# Reading Substitutions in a Minibinder for Rare Lipoprotein A

The target is rare lipoprotein A from Crossiella, shown as a sequence that may be only one domain of the protein.

Target sequence: MPRRLFPLLAATTLLLAGPGVAAADPSGPPVLDCKASWYGVEGQPDRMTAYGERFDRLAMTTGARDWGHNTLLRVTWTGTGKSVEVRVNDFSPNAEAHPERCVNLTWAAFGALAPQSAGVLPVRVERLN

Starting design, a minibinder: MSVREEILRRLRELRSEMESRTLRTMISAFIRVIENFPGSDAKMRSEFEEFKRKVRELARAEQ

This is the structural model for those sequences.
Amino acid sequence: MPRRLFPLLAATTLLLAGPGVAAADPSGPPVLDCKASWYGVEGQPDRMTAYGERFDRLAMTTGARDWGHNTLLRVTWTGTGKSVEVRVNDFSPNAEAHPERCVNLTWAAFGALAPQSAGVLPVRVERLN
Amino acid sequence: MSVREEILRRLRELRSEMESRTLRTMISAFIRVIENFPGSDAKMRSEFEEFKRKVRELARAEQ
Repeated sequence: MPRRLFPLLAATTLLLAGPGVAAADPSGPPVLDCKASWYGVEGQPDRMTAYGERFDRLAMTTGARDWGHNTLLRVTWTGTGKSVEVRVNDFSPNAEAHPERCVNLTWAAFGALAPQSAGVLPVRVERLN
Repeated sequence: MSVREEILRRLRELRSEMESRTLRTMISAFIRVIENFPGSDAKMRSEFEEFKRKVRELARAEQ
């Protein structure tokens, strides 16, 4: 006579990440403080963005390095609190030339924050999706 | 009335004609572009006309 059947113990090893373990976020950082520039002067020939979209200087879109294609961002000019919502559809600005810039807004998206003559703005960028 | 003020009035009117929230939001952003516009009146009119064509194109695409 038996027979004690012991249940199989599945030893699940829990690896606990301690403080300071940074998980890479494939969607990009949820918040970033940086500078915004703009591109898309009138009259330029048709071109494609880095992600294969036709460039539209009047669309609420942006180039970015830290977020992927179709990420939605809120870009806030920190000096005024004004913001614009944009979709990432290009890869810019160049990191070596402009390490402090994180977004390169279309002409219209930048213009919703400030006159284009301002050139560059201090911004807070928040990922919305 | 200045060119800027005339264009802003026409943009608000265009916005009021749109049922699409996406189009209304787009027009509201462009109103801010015109408020901040640094160029000449002729360039402002040119940008306004290009924007109107874009809005009409998008409105037809949503039909």

Every structure and every effect on binding described here was computed, not measured, and would need experiments to confirm it.

## 1. V33N

The first mutant carried the substitution V33N, in the middle of the binder's helix 2. It was predicted to weaken binding, so the starting design remained the template. Neither protein could be placed on the target with confidence, so the contacts of V33 and N33 were unknown. The substitution exchanged a greasy side chain for a polar one of similar size, which may have suited a buried position poorly, but no trusted contact was there to test that idea.

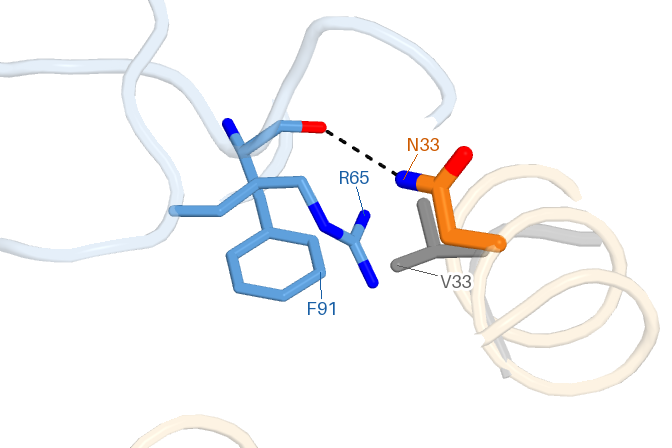
Close-up of V33N, with the old binder laid onto the new pose: old side chain gray, new one orange, and target residues R65 and F91 blue. Each close-up shows one of several predicted models, with close polar atoms joined by dashes; the discussion ignores those that don't recur across predictions.

## 2. E47D

E47D shortened an acidic side chain on helix 3 of the binder while keeping its negative charge. The mutant was predicted to weaken binding, and the template was kept. The modelled placement was again unreliable before and after, so no partner on the target could be named for either residue. Aspartate reaches less far than glutamate, and that lost reach is a possible reason for the result, though not one the model could show.

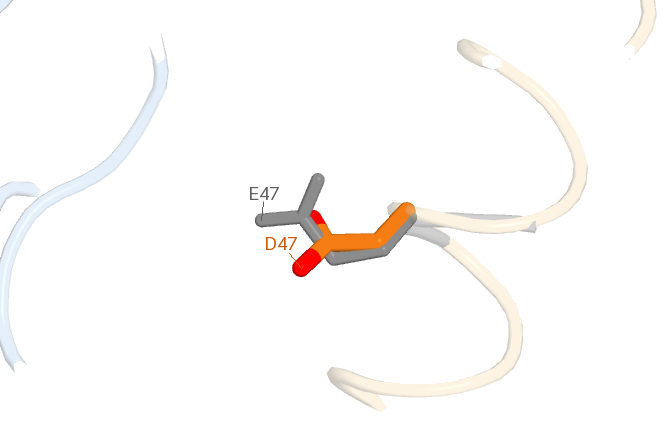
Close-up of E47D, with the old binder laid onto the new pose; no target residue is close enough to be drawn.

## 3. E50Y

Also on helix 3, E50Y replaced a negatively charged side chain with a large aromatic one. Binding was predicted to weaken, and the template did not change. With no dependable pose for either version, what E50 did at the interface, and what Y50 did instead, stayed open. The substitution removed a charge and added bulk at once, so the result could not say which mattered.

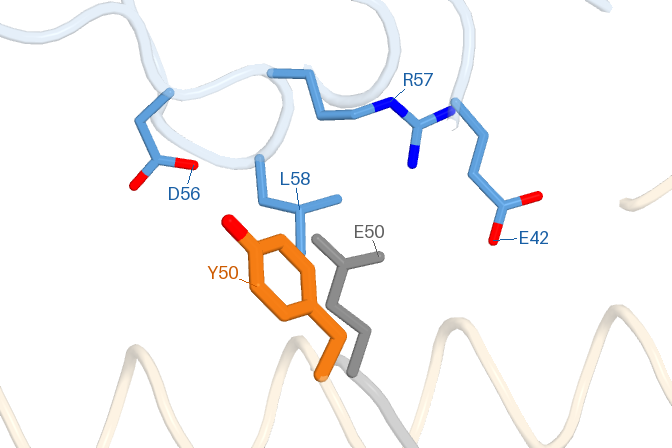
Close-up of E50Y, with target residues E42, D56, R57 and L58.

## 4. R32V

R32V took a long, positively charged side chain on helix 2 and put a short, greasy one in its place. This mutant, too, was predicted to weaken binding and was set aside. The position of the binder on the target was still uncertain in both models. Valine can neither carry a charge nor form side-chain hydrogen bonds, so the loss of those abilities may have counted against it.

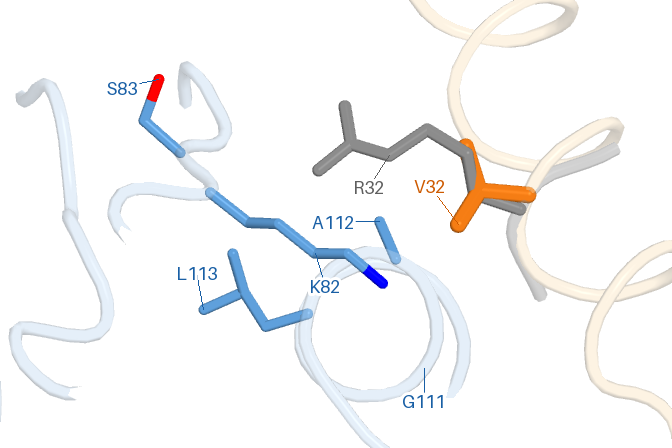
Close-up of R32V, with target residues K82, S83, G111, A112 and L113.

## 5. E47F

Position 47 on helix 3 was changed again, this time by E47F, which swapped the acid for a bulky aromatic ring. The prediction was weaker binding, and the template stood. No trustworthy contacts were available for E47 or F47. Phenylalanine lacks the negative charge that aspartate had preserved, yet both substitutions were predicted to do worse than glutamate. That would fit a position needing both the charge and the length of glutamate.

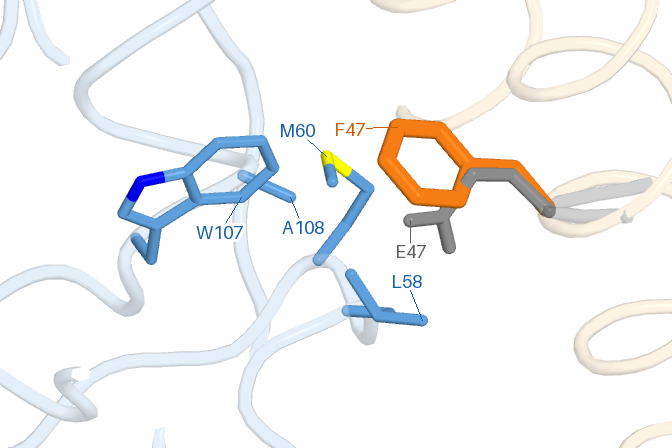
Close-up of E47F, with the old binder laid onto the new pose and target residues L58, M60, W107 and A108.

## 6. T25R

T25R placed a long, positively charged side chain near the start of helix 2, where the template had a small polar one. It was predicted to strengthen binding by a large margin, and the mutant became the new template. T25 had no reliably modelled contact. R25, by contrast, was modelled in a salt bridge with the target's E85. Opposite charges attract, so this new pairing probably contributed to the gain, although the improvement also came with a more believable placement of the whole binder.

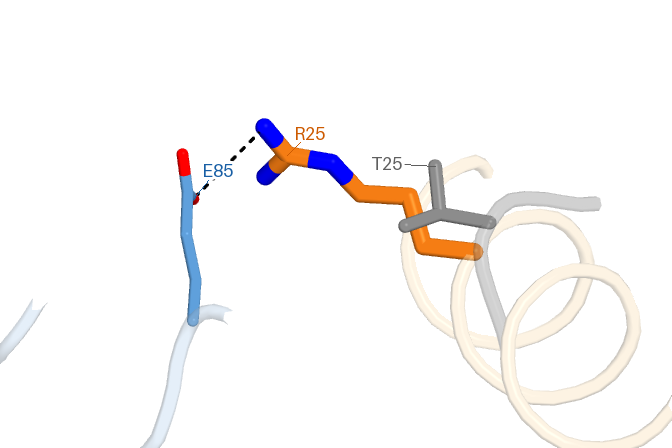
Close-up of T25R, with target residue E85.

## 7. K43R

K43R, near the start of helix 3, exchanged one positively charged side chain for another. Despite that modest change, binding was predicted to weaken greatly, and the template was retained. K43 had held no lasting contact with the target, and the model of the mutant lost its dependable placement altogether. Arginine is bulkier than lysine, but the contacts do not explain why so small a change cost so much.

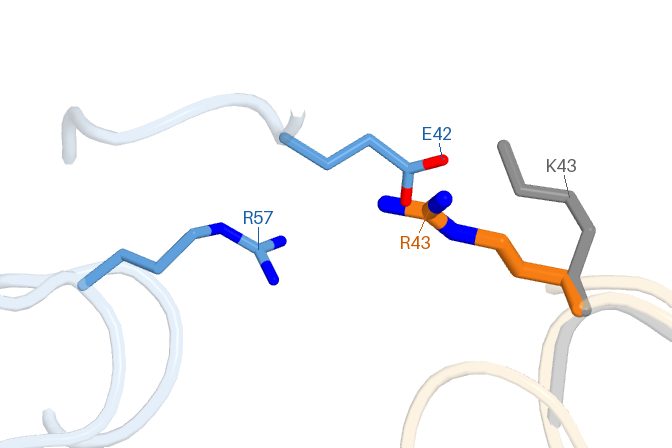
Close-up of K43R, with the variant laid onto the earlier design's pose and target residues E42 and R57.

## 8. F37N

In the loop after helix 2, F37N replaced an aromatic ring with a small polar side chain. The mutant was predicted to bind far more weakly and was not carried forward. F37 had rested against the target's W107, aromatic against aromatic. N37 instead formed hydrogen bonds to Q116, to both its backbone and its side chain. Nearby, the binder's P38 lost its contact with the target's P115, and E50 gave up a salt bridge with R57 and ended near D56, which shares its negative charge. The new hydrogen bonds apparently did not make up for the lost hydrophobic contact and the disturbed surroundings.

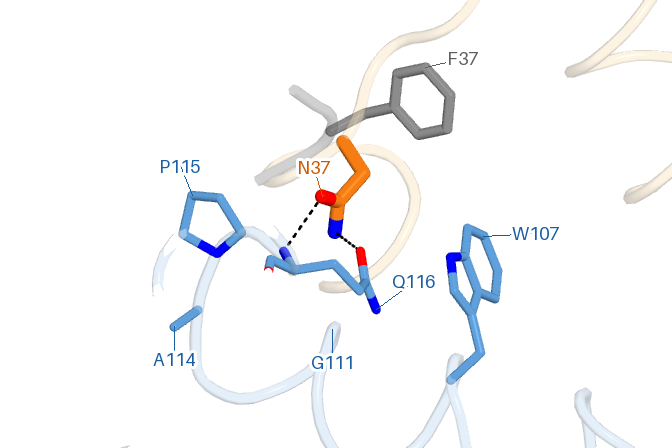
Close-up of F37N, with target residues W107, G111, A114, P115 and Q116.

## 9. A29V

A29V enlarged a small hydrophobic side chain on helix 2. It was predicted to strengthen binding, a plain gain, and the mutant became the template. Both A29 and V29 lay against the target's M60, so the partner did not change. Valine offers more greasy surface than alanine, and fuller contact with the methionine is a likely reason for the improvement.

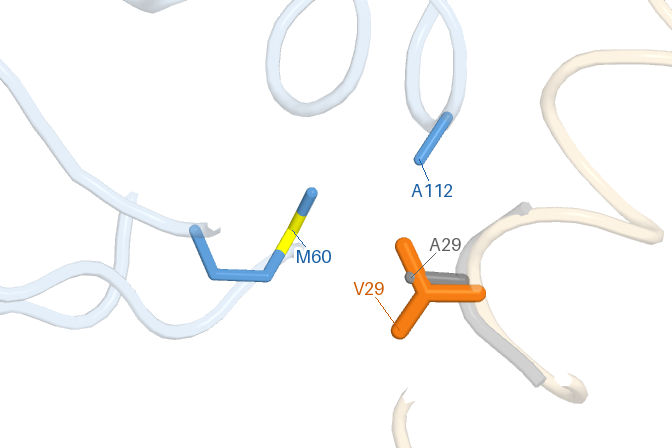
Close-up of A29V, with target residues M60 and A112.

## 10. K54Y

K54Y, on helix 3, traded a flexible positive side chain for an aromatic one with a hydroxyl group. Binding was predicted to weaken greatly, and the template was left as it was. K54 had formed a salt bridge with the target's D56 while lying along L58. Y54 still touched both residues and made a hydrogen bond to D56, but it brought no positive charge. Losing the charge pairing is the most direct explanation the contacts offer.

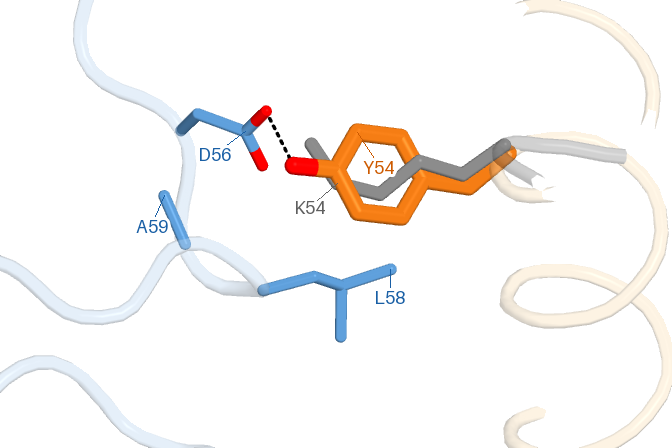
Close-up of K54Y, with target residues D56, L58 and A59.

## 11. V33I

Helix 2 was altered at position 33 once more, now by V33I, which added a single carbon to a hydrophobic side chain. The mutant was predicted to bind far more weakly, and the template was unchanged. V33 sat against the target's W107, A108, G111 and A112, and I33 touched the same four. The contact list therefore does not account for the loss. The extra bulk may have fitted poorly in a tight space, but that is only an inference.

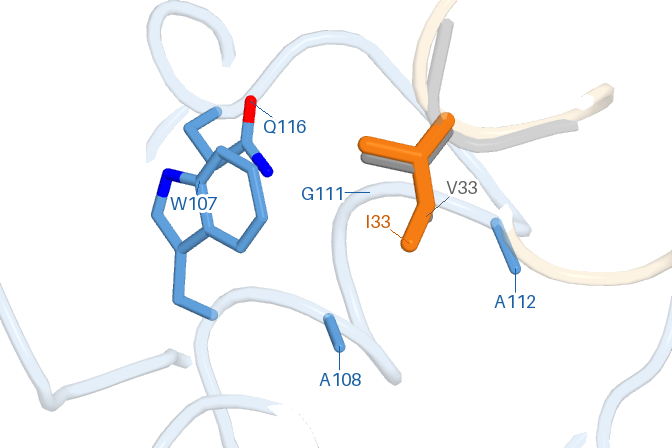
Close-up of V33I, with target residues W107, A108, G111, A112 and Q116.

## 12. N36L

N36L, at the end of helix 2, turned a polar side chain into a greasy one. A large weakening of binding was predicted, so the template held its place. N36 had made a hydrogen bond to the backbone of the target's G111 and lain against A114 and P115. With L36 the binder no longer had a reliable placement. Leucine cannot form that side-chain hydrogen bond, which may be why the substitution was so costly.

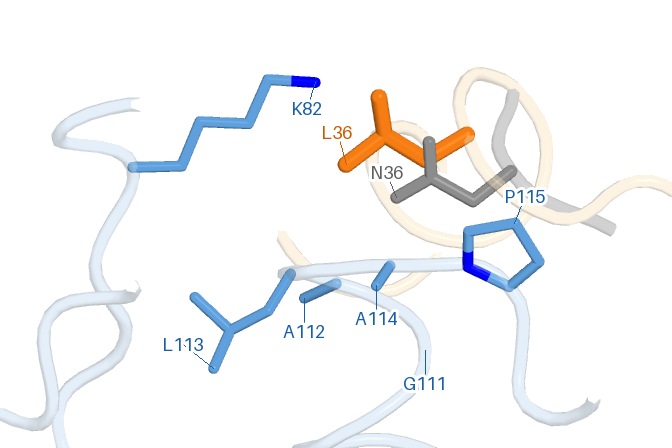
Close-up of N36L, with the variant laid onto the earlier design's pose and target residues K82, G111, A112, L113, A114 and P115.

## 13. P38D

In the loop between helices 2 and 3, P38D replaced a rigid nonpolar residue with an acidic one. The mutant was predicted to strengthen binding, again a plain gain, and it became the template. P38 had rested on the target's P115. D38 kept that contact and added a hydrogen bond to S117. An extra polar interaction, gained without giving up the old contact, plausibly explains the benefit.

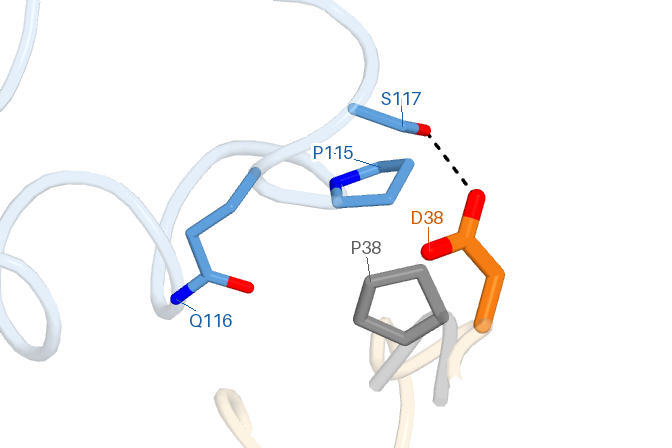
Close-up of P38D, with target residues P115, Q116 and S117.

## 14. F51Y

F51Y added a hydroxyl group to an aromatic ring on helix 3. Binding was predicted to stay about the same, and the template was kept. F51 had only grazed the target's L58, and Y51 did likewise. A residue at the margin of the interface, with no new partner for its hydroxyl, would be expected to matter little.

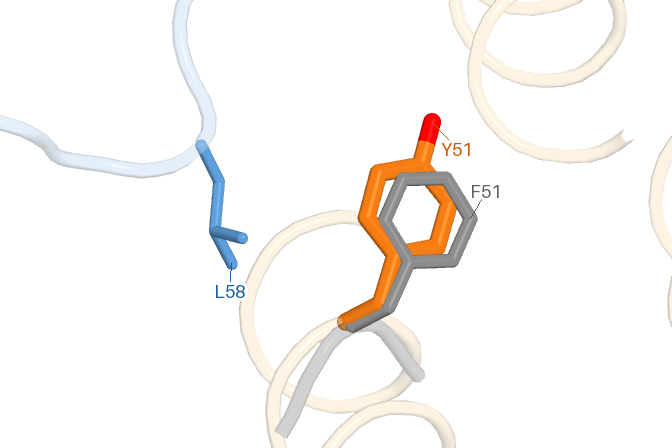
Close-up of F51Y, with target residue L58.

## 15. N36L

N36L was tried again, now on a template that also carried V29 and D38. It was predicted to weaken binding greatly, as before, and the template stayed. In this template N36 made hydrogen bonds to the backbone of both G111 and A112 and lay against A114 and P115. L36 again left the binder without a dependable pose. The repeated result suggests that the need for a polar side chain here did not depend on those changes.

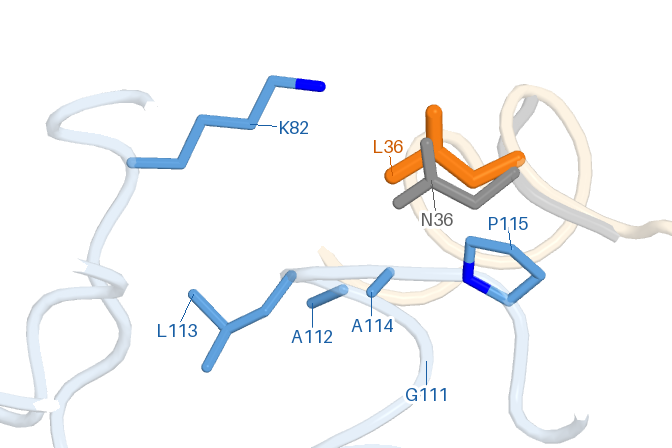
Close-up of the second N36L mutant, with the variant laid onto the earlier design's pose and target residues K82, G111, A112, L113, A114 and P115.

## 16. R32E

R32E reversed the charge of a long side chain on helix 2. Binding was predicted to weaken greatly, and the template was not replaced. R32 had made hydrogen bonds to the backbone of the target's S83 and A112 and lain against A112. E32 kept only the last of these contacts. The lost hydrogen bonds probably explain the result, and they would also suit the earlier failure of valine, which cannot form them.

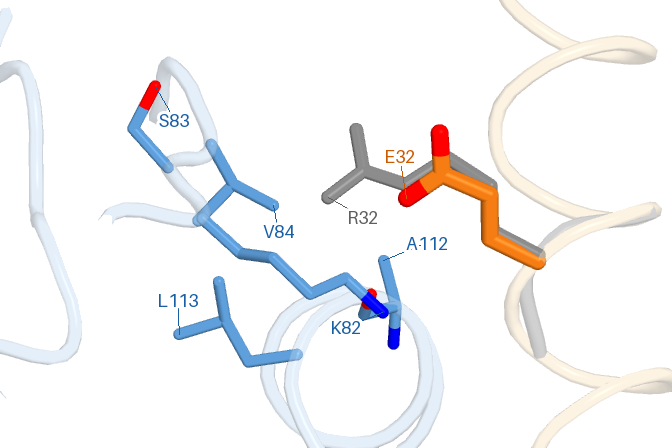
Close-up of R32E, with target residues K82, S83, V84, A112 and L113.

## The final design

The best design combined T25R+A29V+P38D and was predicted to bind far more strongly than the starting design.

Final design: MSVREEILRRLRELRSEMESRTLRRMISVFIRVIENFDGSDAKMRSEFEEFKRKVRELARAEQ

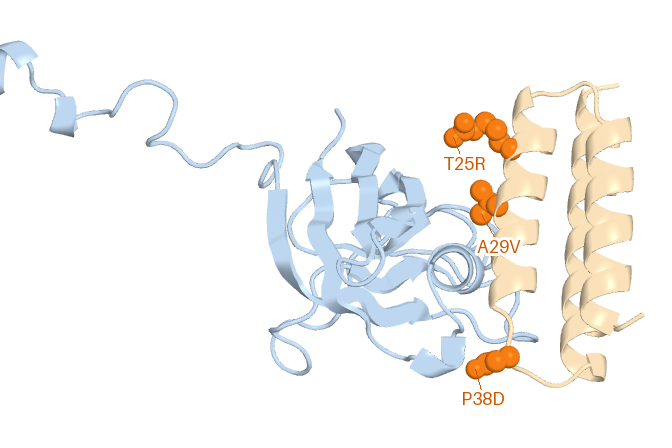
The whole final complex, with the target pale blue, the binder pale orange, and the side chains that differ from the start shown as orange spheres.

## What this target wants from a binder

The predictions favor a helix and loop that meet the target's W107 to S117 stretch with closely fitted, mixed chemistry. Position 33 favors valine: polar asparagine and larger isoleucine were both predicted to do worse. Position 37 favors an aromatic side chain against W107, and position 29 a valine against M60. Position 36 calls for asparagine, which reaches the backbone of G111 and A112, and position 32 for arginine, which reaches that of S83 and A112. At 38, aspartate adds a bond to S117.

Helix 3 works mainly through charge. K54 pairs with D56, while E47 and E50 pair with R57, although both also sit near the like-charged E42. Substitutions at 47 and 50 were predicted to weaken binding, but those tests came before the pose was dependable. K43 pairs with E42 in the final model, and even arginine was a poor replacement. Position 51 tolerates phenylalanine or tyrosine.

Arginine at 25 brought the largest predicted gain, yet its salt bridge with E85 does not appear among the final contacts, so that explanation remains tentative. What to avoid is clearer: greasy side chains at 32 and 36, reversed charge at 32, lost charge at 54, and added bulk at 33.